The binder covers a helix on an aminomethyltransferase folate-binding domain-containing protein from Alphaproteobacteria, along with the neighboring loop and strands. The helix presents small alanines among acidic side chains, and the strands add aromatic and basic ones. The binder is a nanobody, with residues numbered sequentially along each chain.

Target sequence: MDFVKRDPPRRFTVGAAGQIELSDCGTVRLDADEQVTFHSVSGGTETAFDVTRKSFGYYASNSLNGTLPRQGLRPALCRNEAHGLLYMLFVEKGKEADYAAYLDAEGMVHLGWLDAINAMRFPAQKP

Starting nanobody: EVQLVESGGGLVQAGGSLRLSCVASGITDGIKVMAWYRQPPGNERDWVATISKRNIILADSVKGRFTVSRDNAKNTLYLQMNSLEPEDTATYYCWDFKRRIWGQGTLVTVSS

Modelled complex:
Amino acid sequence: MDFVKRDPPRRFTVGAAGQIELSDCGTVRLDADEQVTFHSVSGGTETAFDVTRKSFGYYASNSLNGTLPRQGLRPALCRNEAHGLLYMLFVEKGKEADYAAYLDAEGMVHLGWLDAINAMRFPAQKP
Amino acid sequence: EVQLVESGGGLVQAGGSLRLSCVASGITDGIKVMAWYRQPPGNERDWVATISKRNIILADSVKGRFTVSRDNAKNTLYLQMNSLEPEDTATYYCWDFKRRIWGQGTLVTVSS
């Protein structure tokens, strides 16, 4: 694998009110069957998830109802109500209020937890 | 100074219902993000539900049985608990996200 670091990071703003500043720290380039772990420590609590390059694309996380929860993360699906776009967010166990506050600030609605869906079948589309 | 006071706990038979209230006093900017937690006897405090301006999010264990609502005019958060089970026995607390404060709790006992 190859990490192309941007030094200094590129600064840019996002969010519904343009108030969230991010740093673009670089690009990870993965060859087939290469994996990286994204890791964080907050208040003495560790969370992590893995991304693996595959021939079909990406194994985008650990198992949503197995390893990911054991690593302290819960996968949420939410929708931005201004433009209808969908987002997958990993919420740290115990930070559901922080998550709800973020959704409010961004005009987003919680649609559900992806680890609670035993069969990935949505209702038939209506015309 | 903001204070949270829970009420409405008590003894109830399995299958019964209770409505808990959390009154927030000293608030001048309204209720924003609030949560319900519960602590079963001898166990850790568990998240039950969160209510915000746009979202109501429930723990899986209570989804379909519990409902969260609020009355902004009274600065009051509610937890409607239906189809109660003995496993719902706990002290129930409300939590204000902005101020990081807990209420004192109200005990719910569900008899089998």

None of these binders has been made or assayed, so every structure and binding effect is a prediction. Each variant is compared with the parent, the best design up to that point.

## Variant 1: positions 52, 57, 58 and 97

S52T + I57E + L58W + F97N is predicted to bind more weakly. In CDR2, Thr52 lacks serine's hydrogen bond to target Asp104, and Glu57 keeps target His110 but loses Tyr99 and Trp113. Binder position 58 makes no lasting contact either way. In CDR3, Asn97 gives up target Ala101 and hydrogen-bonds to Asp98. No single swap can take the blame.

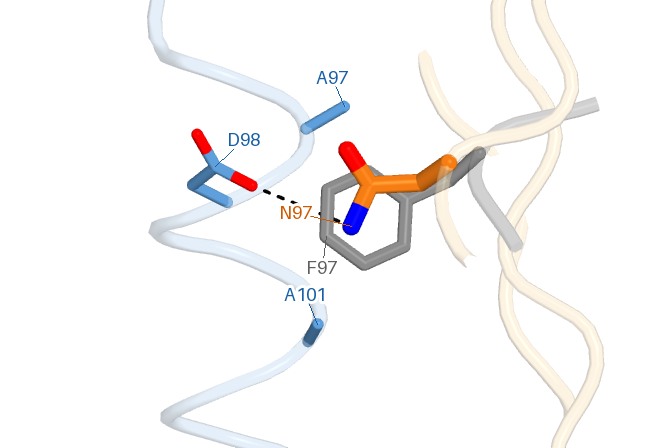
F97N beside target Ala97, Asp98 and Ala101, with the old side chain gray, the new one orange and target residues blue. Here and below, any dashes link polar atoms that lie close in one sampled model; the text goes by what most predictions agree on, which may be fewer bonds.

## Variant 2: proline at 57

With I57P, computed binding goes down sharply. The parent's Ile57 lies against target Tyr99, His110 and Trp113, whereas the variant has no reliable modelled placement. Proline probably covers these rings poorly and may distort the backbone.

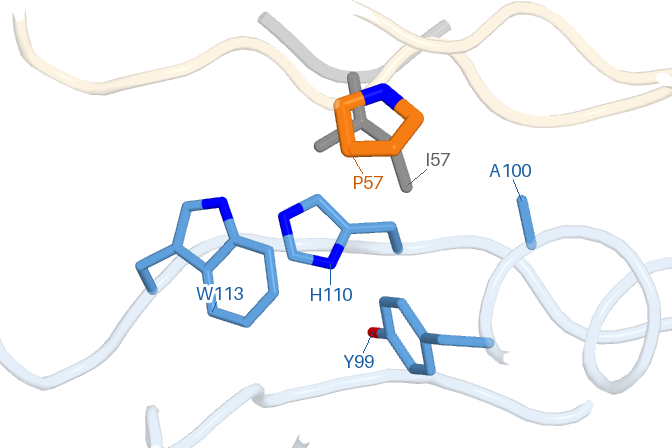
I57P with target Tyr99, Ala100, His110 and Trp113.

## Variant 3: serine at 55

N55S is expected to reduce affinity. Binder Asn55 hydrogen-bonds to the target backbone at Met108 and His110 and touches Val109. Serine keeps only the His110 bond. An amide can both donate and accept along a strand's edge, and the shorter hydroxyl apparently cannot span the same stretch.

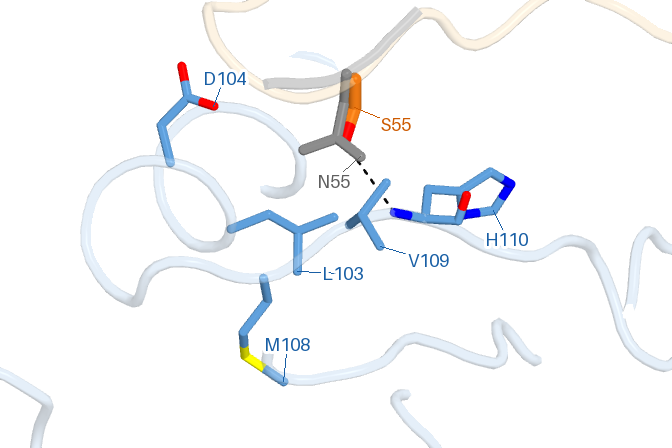
N55S with target Met108, Val109 and His110.

## Variant 4: positions 33, 52, 54 and 58

V33I + S52V + R54V + L58V is predicted to destabilize the complex severely. In the parent, Val33 of CDR1 meets target Ala97 and Ala101, while binder Ser52 and Arg54 hydrogen-bond to target Asp104. The variant cannot be placed with confidence, so its contacts offer no explanation.

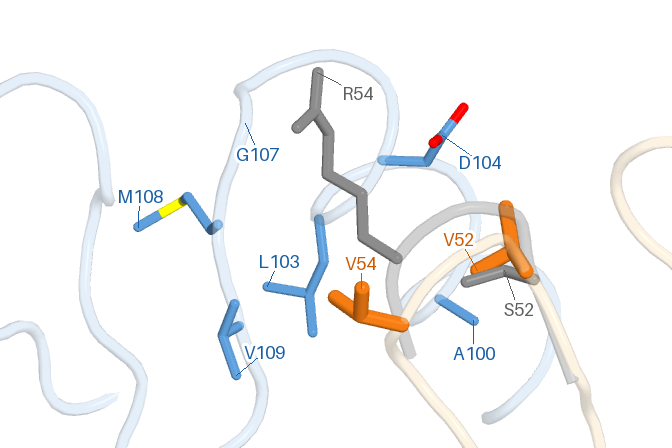
R54V and S52V near target Ala100, Asp104 and Gly107.

## Variant 5: tryptophan at 97

Computed binding goes up with F97W. Like phenylalanine, binder Trp97 covers target Ala97, Asp98 and Ala101, but it also hydrogen-bonds to Asp98. The indole NH likely explains the gain, offering the carboxylate a donor while preserving the nonpolar contact. This variant becomes the parent.

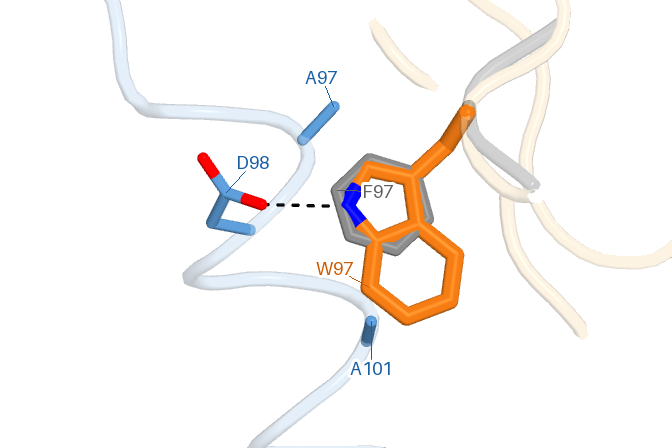
F97W with target Ala97, Asp98 and Ala101.

## Variant 6: threonine at 33

The V33T variant is predicted to bind more weakly. Binder Val33 touches target Ala97 and Ala101, and threonine retains only Ala97. The shapes are similar, but a hydroxyl is probably a poor replacement for a methyl group facing alanines.

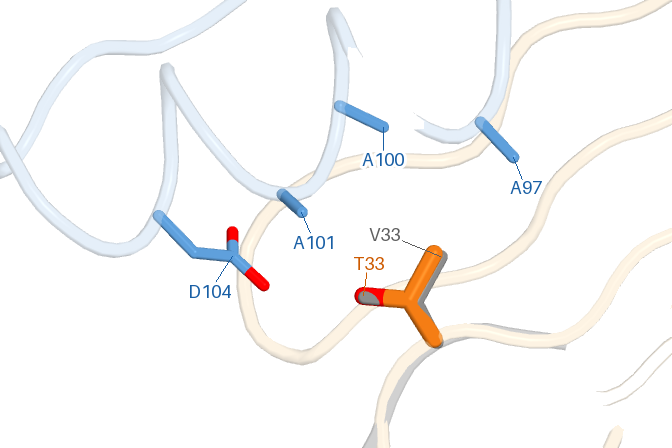
V33T with target Ala97, Ala100, Ala101 and Asp104.

## Variant 7: arginine at 52

S52R is expected to reduce affinity greatly. Arginine replaces serine's hydrogen bond to target Asp104 with a salt bridge. However, the backbones of binder Lys53 and Arg54 lose their bonds to that aspartate, and Arg54 leaves target Gly107. The long side chain seems to displace the loop, costing more than the charge pair returns.

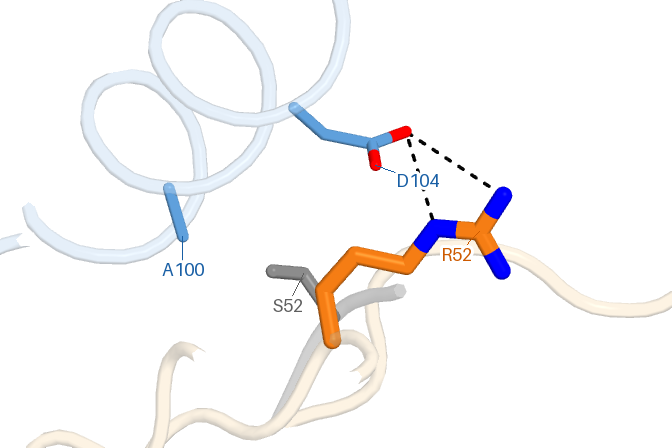
S52R with target Ala100 and Asp104.

## Variant 8: isoleucine at 50

T50I is predicted to stabilize the complex. Binder Thr50 touches only target Ala97, while isoleucine also reaches Glu96, and the binder's framework Trp47 gains a hydrogen bond to that glutamate. A somewhat larger nonpolar side chain plausibly fills the space against the helix better. The swap is carried forward.

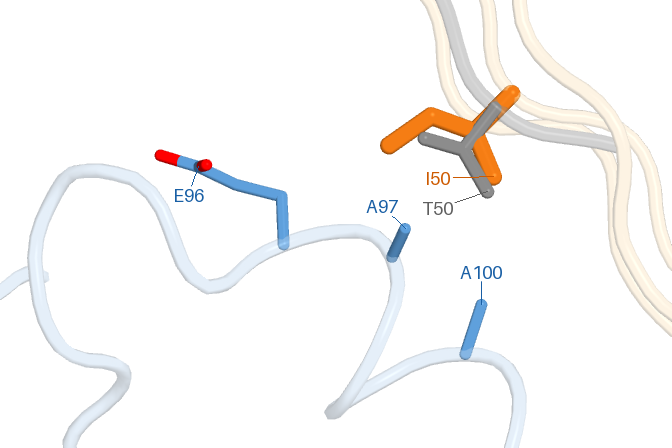
T50I with target Glu96, Ala97 and Ala100.

## Variant 9: alanine at 52

S52A leaves computed binding essentially unchanged. The serine hydrogen bond to target Asp104 disappears, and alanine only grazes Ala100 and Asp104. Set beside the arginine result, this suggests that small size matters more here than bonding to the aspartate. The parent keeps serine.

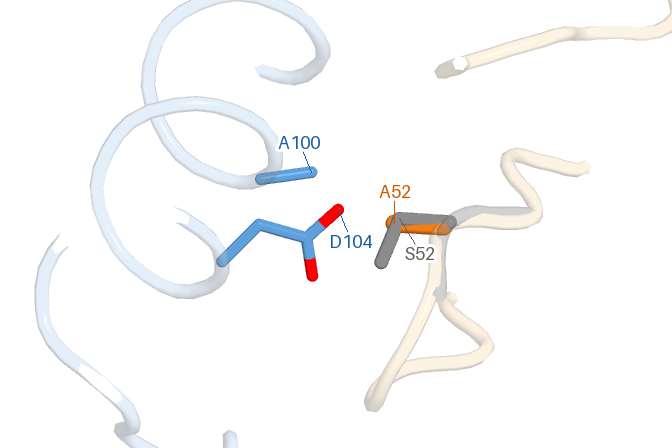
S52A with target Ala100 and Asp104.

## Variant 10: arginine at 53

K53R is predicted to bind about as tightly as the parent. Either residue hydrogen-bonds to target Asp104 through its own backbone, and arginine adds some contact with the same aspartate. A main-chain bond would be expected to survive such a conservative swap. Lysine stays.

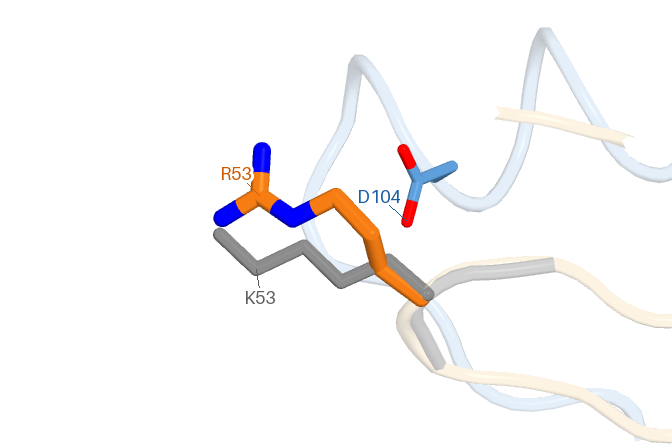
K53R with target Asp104.

## Variant 11: methionine at 50

Computed binding goes down steeply with I50M. Methionine keeps isoleucine's contacts with target Glu96 and Ala97 and adds Ala100, so the contacts do not explain the drop. Perhaps the longer, flexible chain fits the space less well than a compact, branched one.

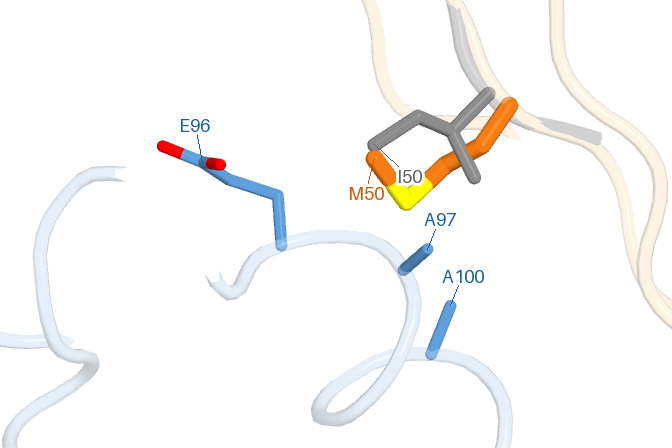
I50M with target Glu96, Ala97 and Ala100.

## Variant 12: phenylalanine at 97

The reversion W97F is predicted to destabilize the complex. Phenylalanine still covers target Ala97, Asp98 and Ala101, but cannot hydrogen-bond to Asp98. This mirrors variant 5, now with binder Ile50 present, and supports the inference that a donor helps here.

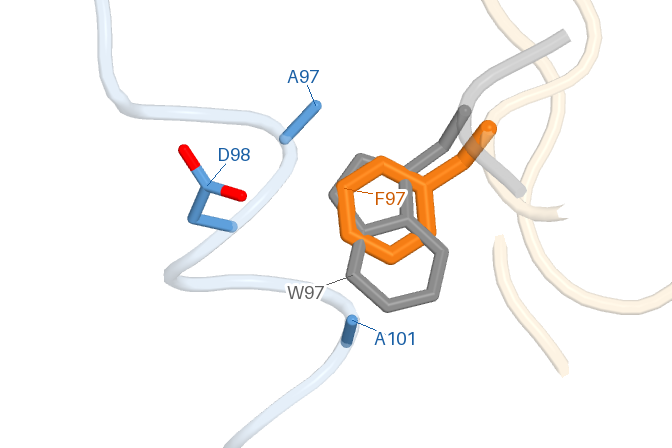
W97F with target Ala97, Asp98 and Ala101.

## Variant 13: methionine at 57

I57M is expected to have little effect on affinity. Methionine keeps target Tyr99 and His110 but loses Trp113, while binder Val33 picks up target Ala100. This aromatic patch appears to accept more than one aliphatic shape. The parent retains isoleucine.

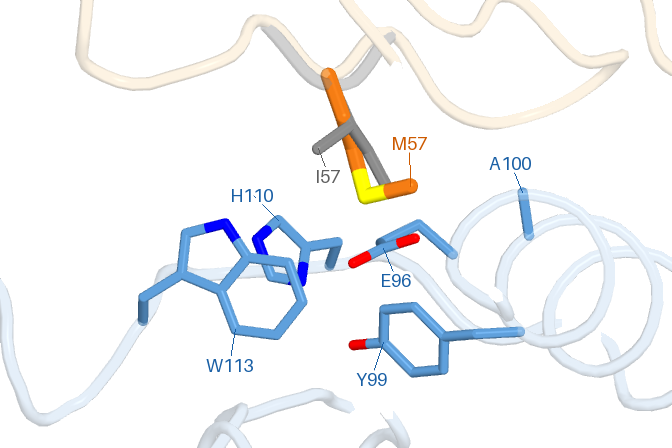
I57M with target Tyr99, His110 and Trp113.

## Variant 14: positions 32, 33, 52 and 54

K32R + V33I + S52M + R54N is predicted to bind much more weakly. Binder Arg32 gains a salt bridge to target Asp104, which binder Ile33 also reaches. But Met52 loses serine's bond to that aspartate, Asn54 has no stable target contact, and binder Asn55 loses its bond to target Met108. Bulk at 52 may again be disturbing the loop, though the swaps cannot be separated.

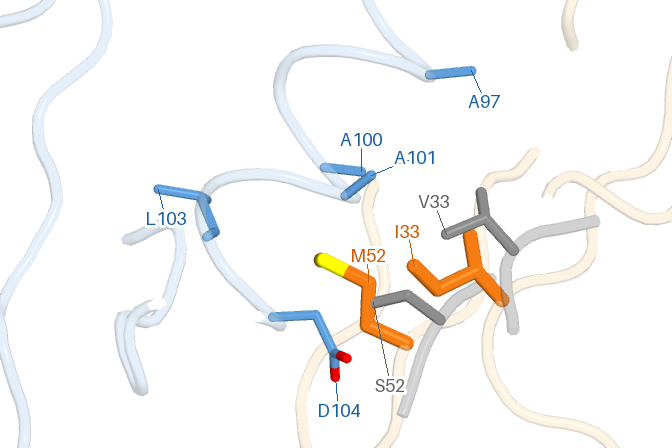
V33I and S52M with target Ala100, Ala101 and Asp104.

## Variant 15: positions 52, 53, 54 and 97

S52A + K53R + R54L + W97N is expected to enhance affinity. Ala52 gives up serine's hydrogen bond, while Arg53 keeps its backbone bond to target Asp104 and adds one to that residue's main chain. Leu54 preserves arginine's backbone bond to Asp104 and its contact with target Gly107. Asn97 covers less of the helix than tryptophan but still hydrogen-bonds to target Asp98.

S52A and K53R were each neutral alone, so the gain may come from the other swaps or from the combination. All four pass into the new parent.

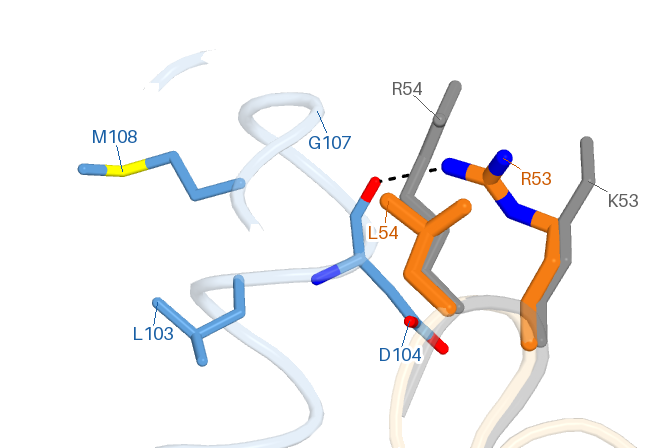
R54L and K53R with target Leu103, Asp104, Gly107 and Met108.

## Variant 16: positions 50, 53, 57 and 97

With I50V + R53P + I57D + N97D, computed binding goes down drastically. No dependable pose emerges, so any explanation rests on the parent's contacts. Pro53 lacks a backbone NH to offer target Asp104, binder Asp57 brings charge to the aromatic patch, and binder Asp97 would face the like-charged target Asp98. Val50 also shortens a side chain that meets the helix. Any of these could contribute.

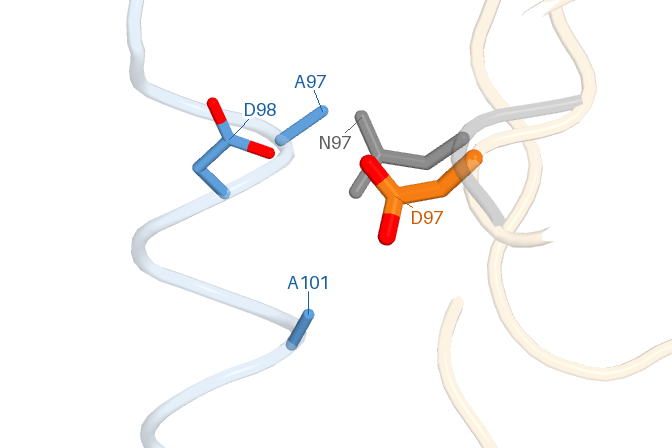
N97D, laid onto the parent's pose, with target Ala97, Asp98 and Ala101.

## Variant 17: asparagine at 52

A52N is predicted to destabilize the complex. Where alanine makes only glancing contact, asparagine hydrogen-bonds to the backbone of target Ala100 and presses against Asp104. Binder Arg53 gains a salt bridge to Asp104, but binder Leu54 loses its backbone bond there. As in variant 7, a larger residue at 52 seems to cost the loop its main-chain hold.

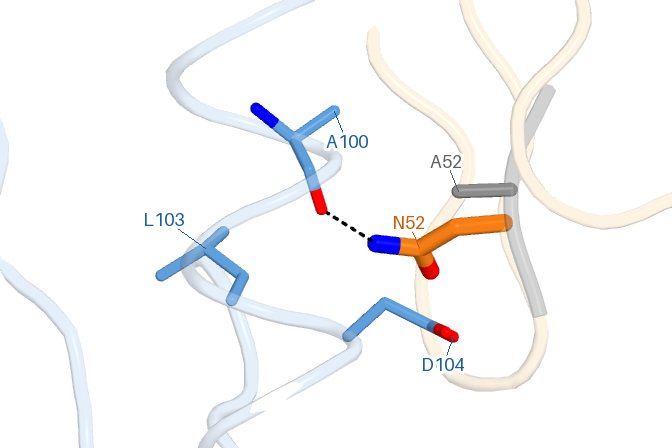
A52N with target Ala100, Leu103 and Asp104.

## Variant 18: positions 50, 52, 53 and 54

I50T + A52S + R53K + L54Y is expected to reduce affinity. Thr50 loses target Glu96, and binder Trp47 loses its bond to it. Ser52 regains its bond to target Asp104, Lys53 keeps only its backbone bond there, and Tyr54 touches Asp104 instead of Gly107. Undoing the favorable T50I is a plausible cause, but it is not isolated here.

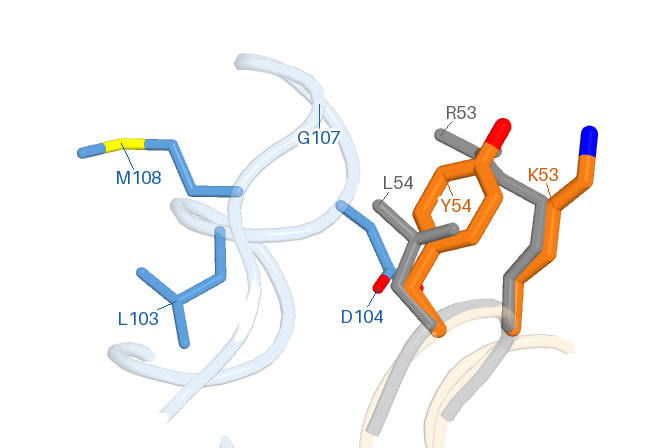
L54Y and R53K with target Leu103, Asp104 and Gly107.

## What this surface favors

The best design is variant 15, which differs from the start by T50I + S52A + K53R + R54L + F97N. It is predicted to bind much more tightly than the starting nanobody, with a confidently modelled interface.

Final nanobody: EVQLVESGGGLVQAGGSLRLSCVASGITDGIKVMAWYRQPPGNERDWVAIIARLNIILADSVKGRFTVSRDNAKNTLYLQMNSLEPEDTATYYCWDNKRRIWGQGTLVTVSS

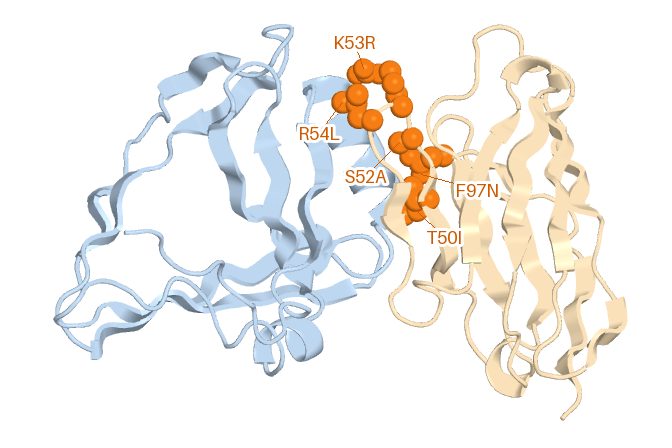
The final complex, with the target pale blue, the binder pale orange and side chains that differ from the start as orange spheres.

Against the alanine-rich face of the helix, the predictions favor branched, nonpolar binder side chains: valine at 33 and isoleucine at 50. At binder position 57, isoleucine or methionine suits the target's aromatic patch.

The polar contacts appear to depend on placement. The backbone of binder residues 53 and 54, arginine and leucine in the final design, holds target Asp104, and the models prefer a small alanine or serine beside them at 52. Binder Asn55 bonds to the target strand at Met108 and His110. Binder position 97 seems to want a donor for target Asp98, either tryptophan or, in the final combination, asparagine. Binder Trp47, Asp60 and Arg100 pair with target Glu96, Arg74 and Asp98 respectively, though none of the three was varied.

The predictions disfavor threonine at binder position 33, methionine at 50, serine at 55 and proline at 57, and acidic residues at 57 or 97 appear only in variants with weaker computed binding. They also warn against enlarging position 52, where a new salt bridge or hydrogen bond does not appear to repay the loss of the loop's backbone bonds.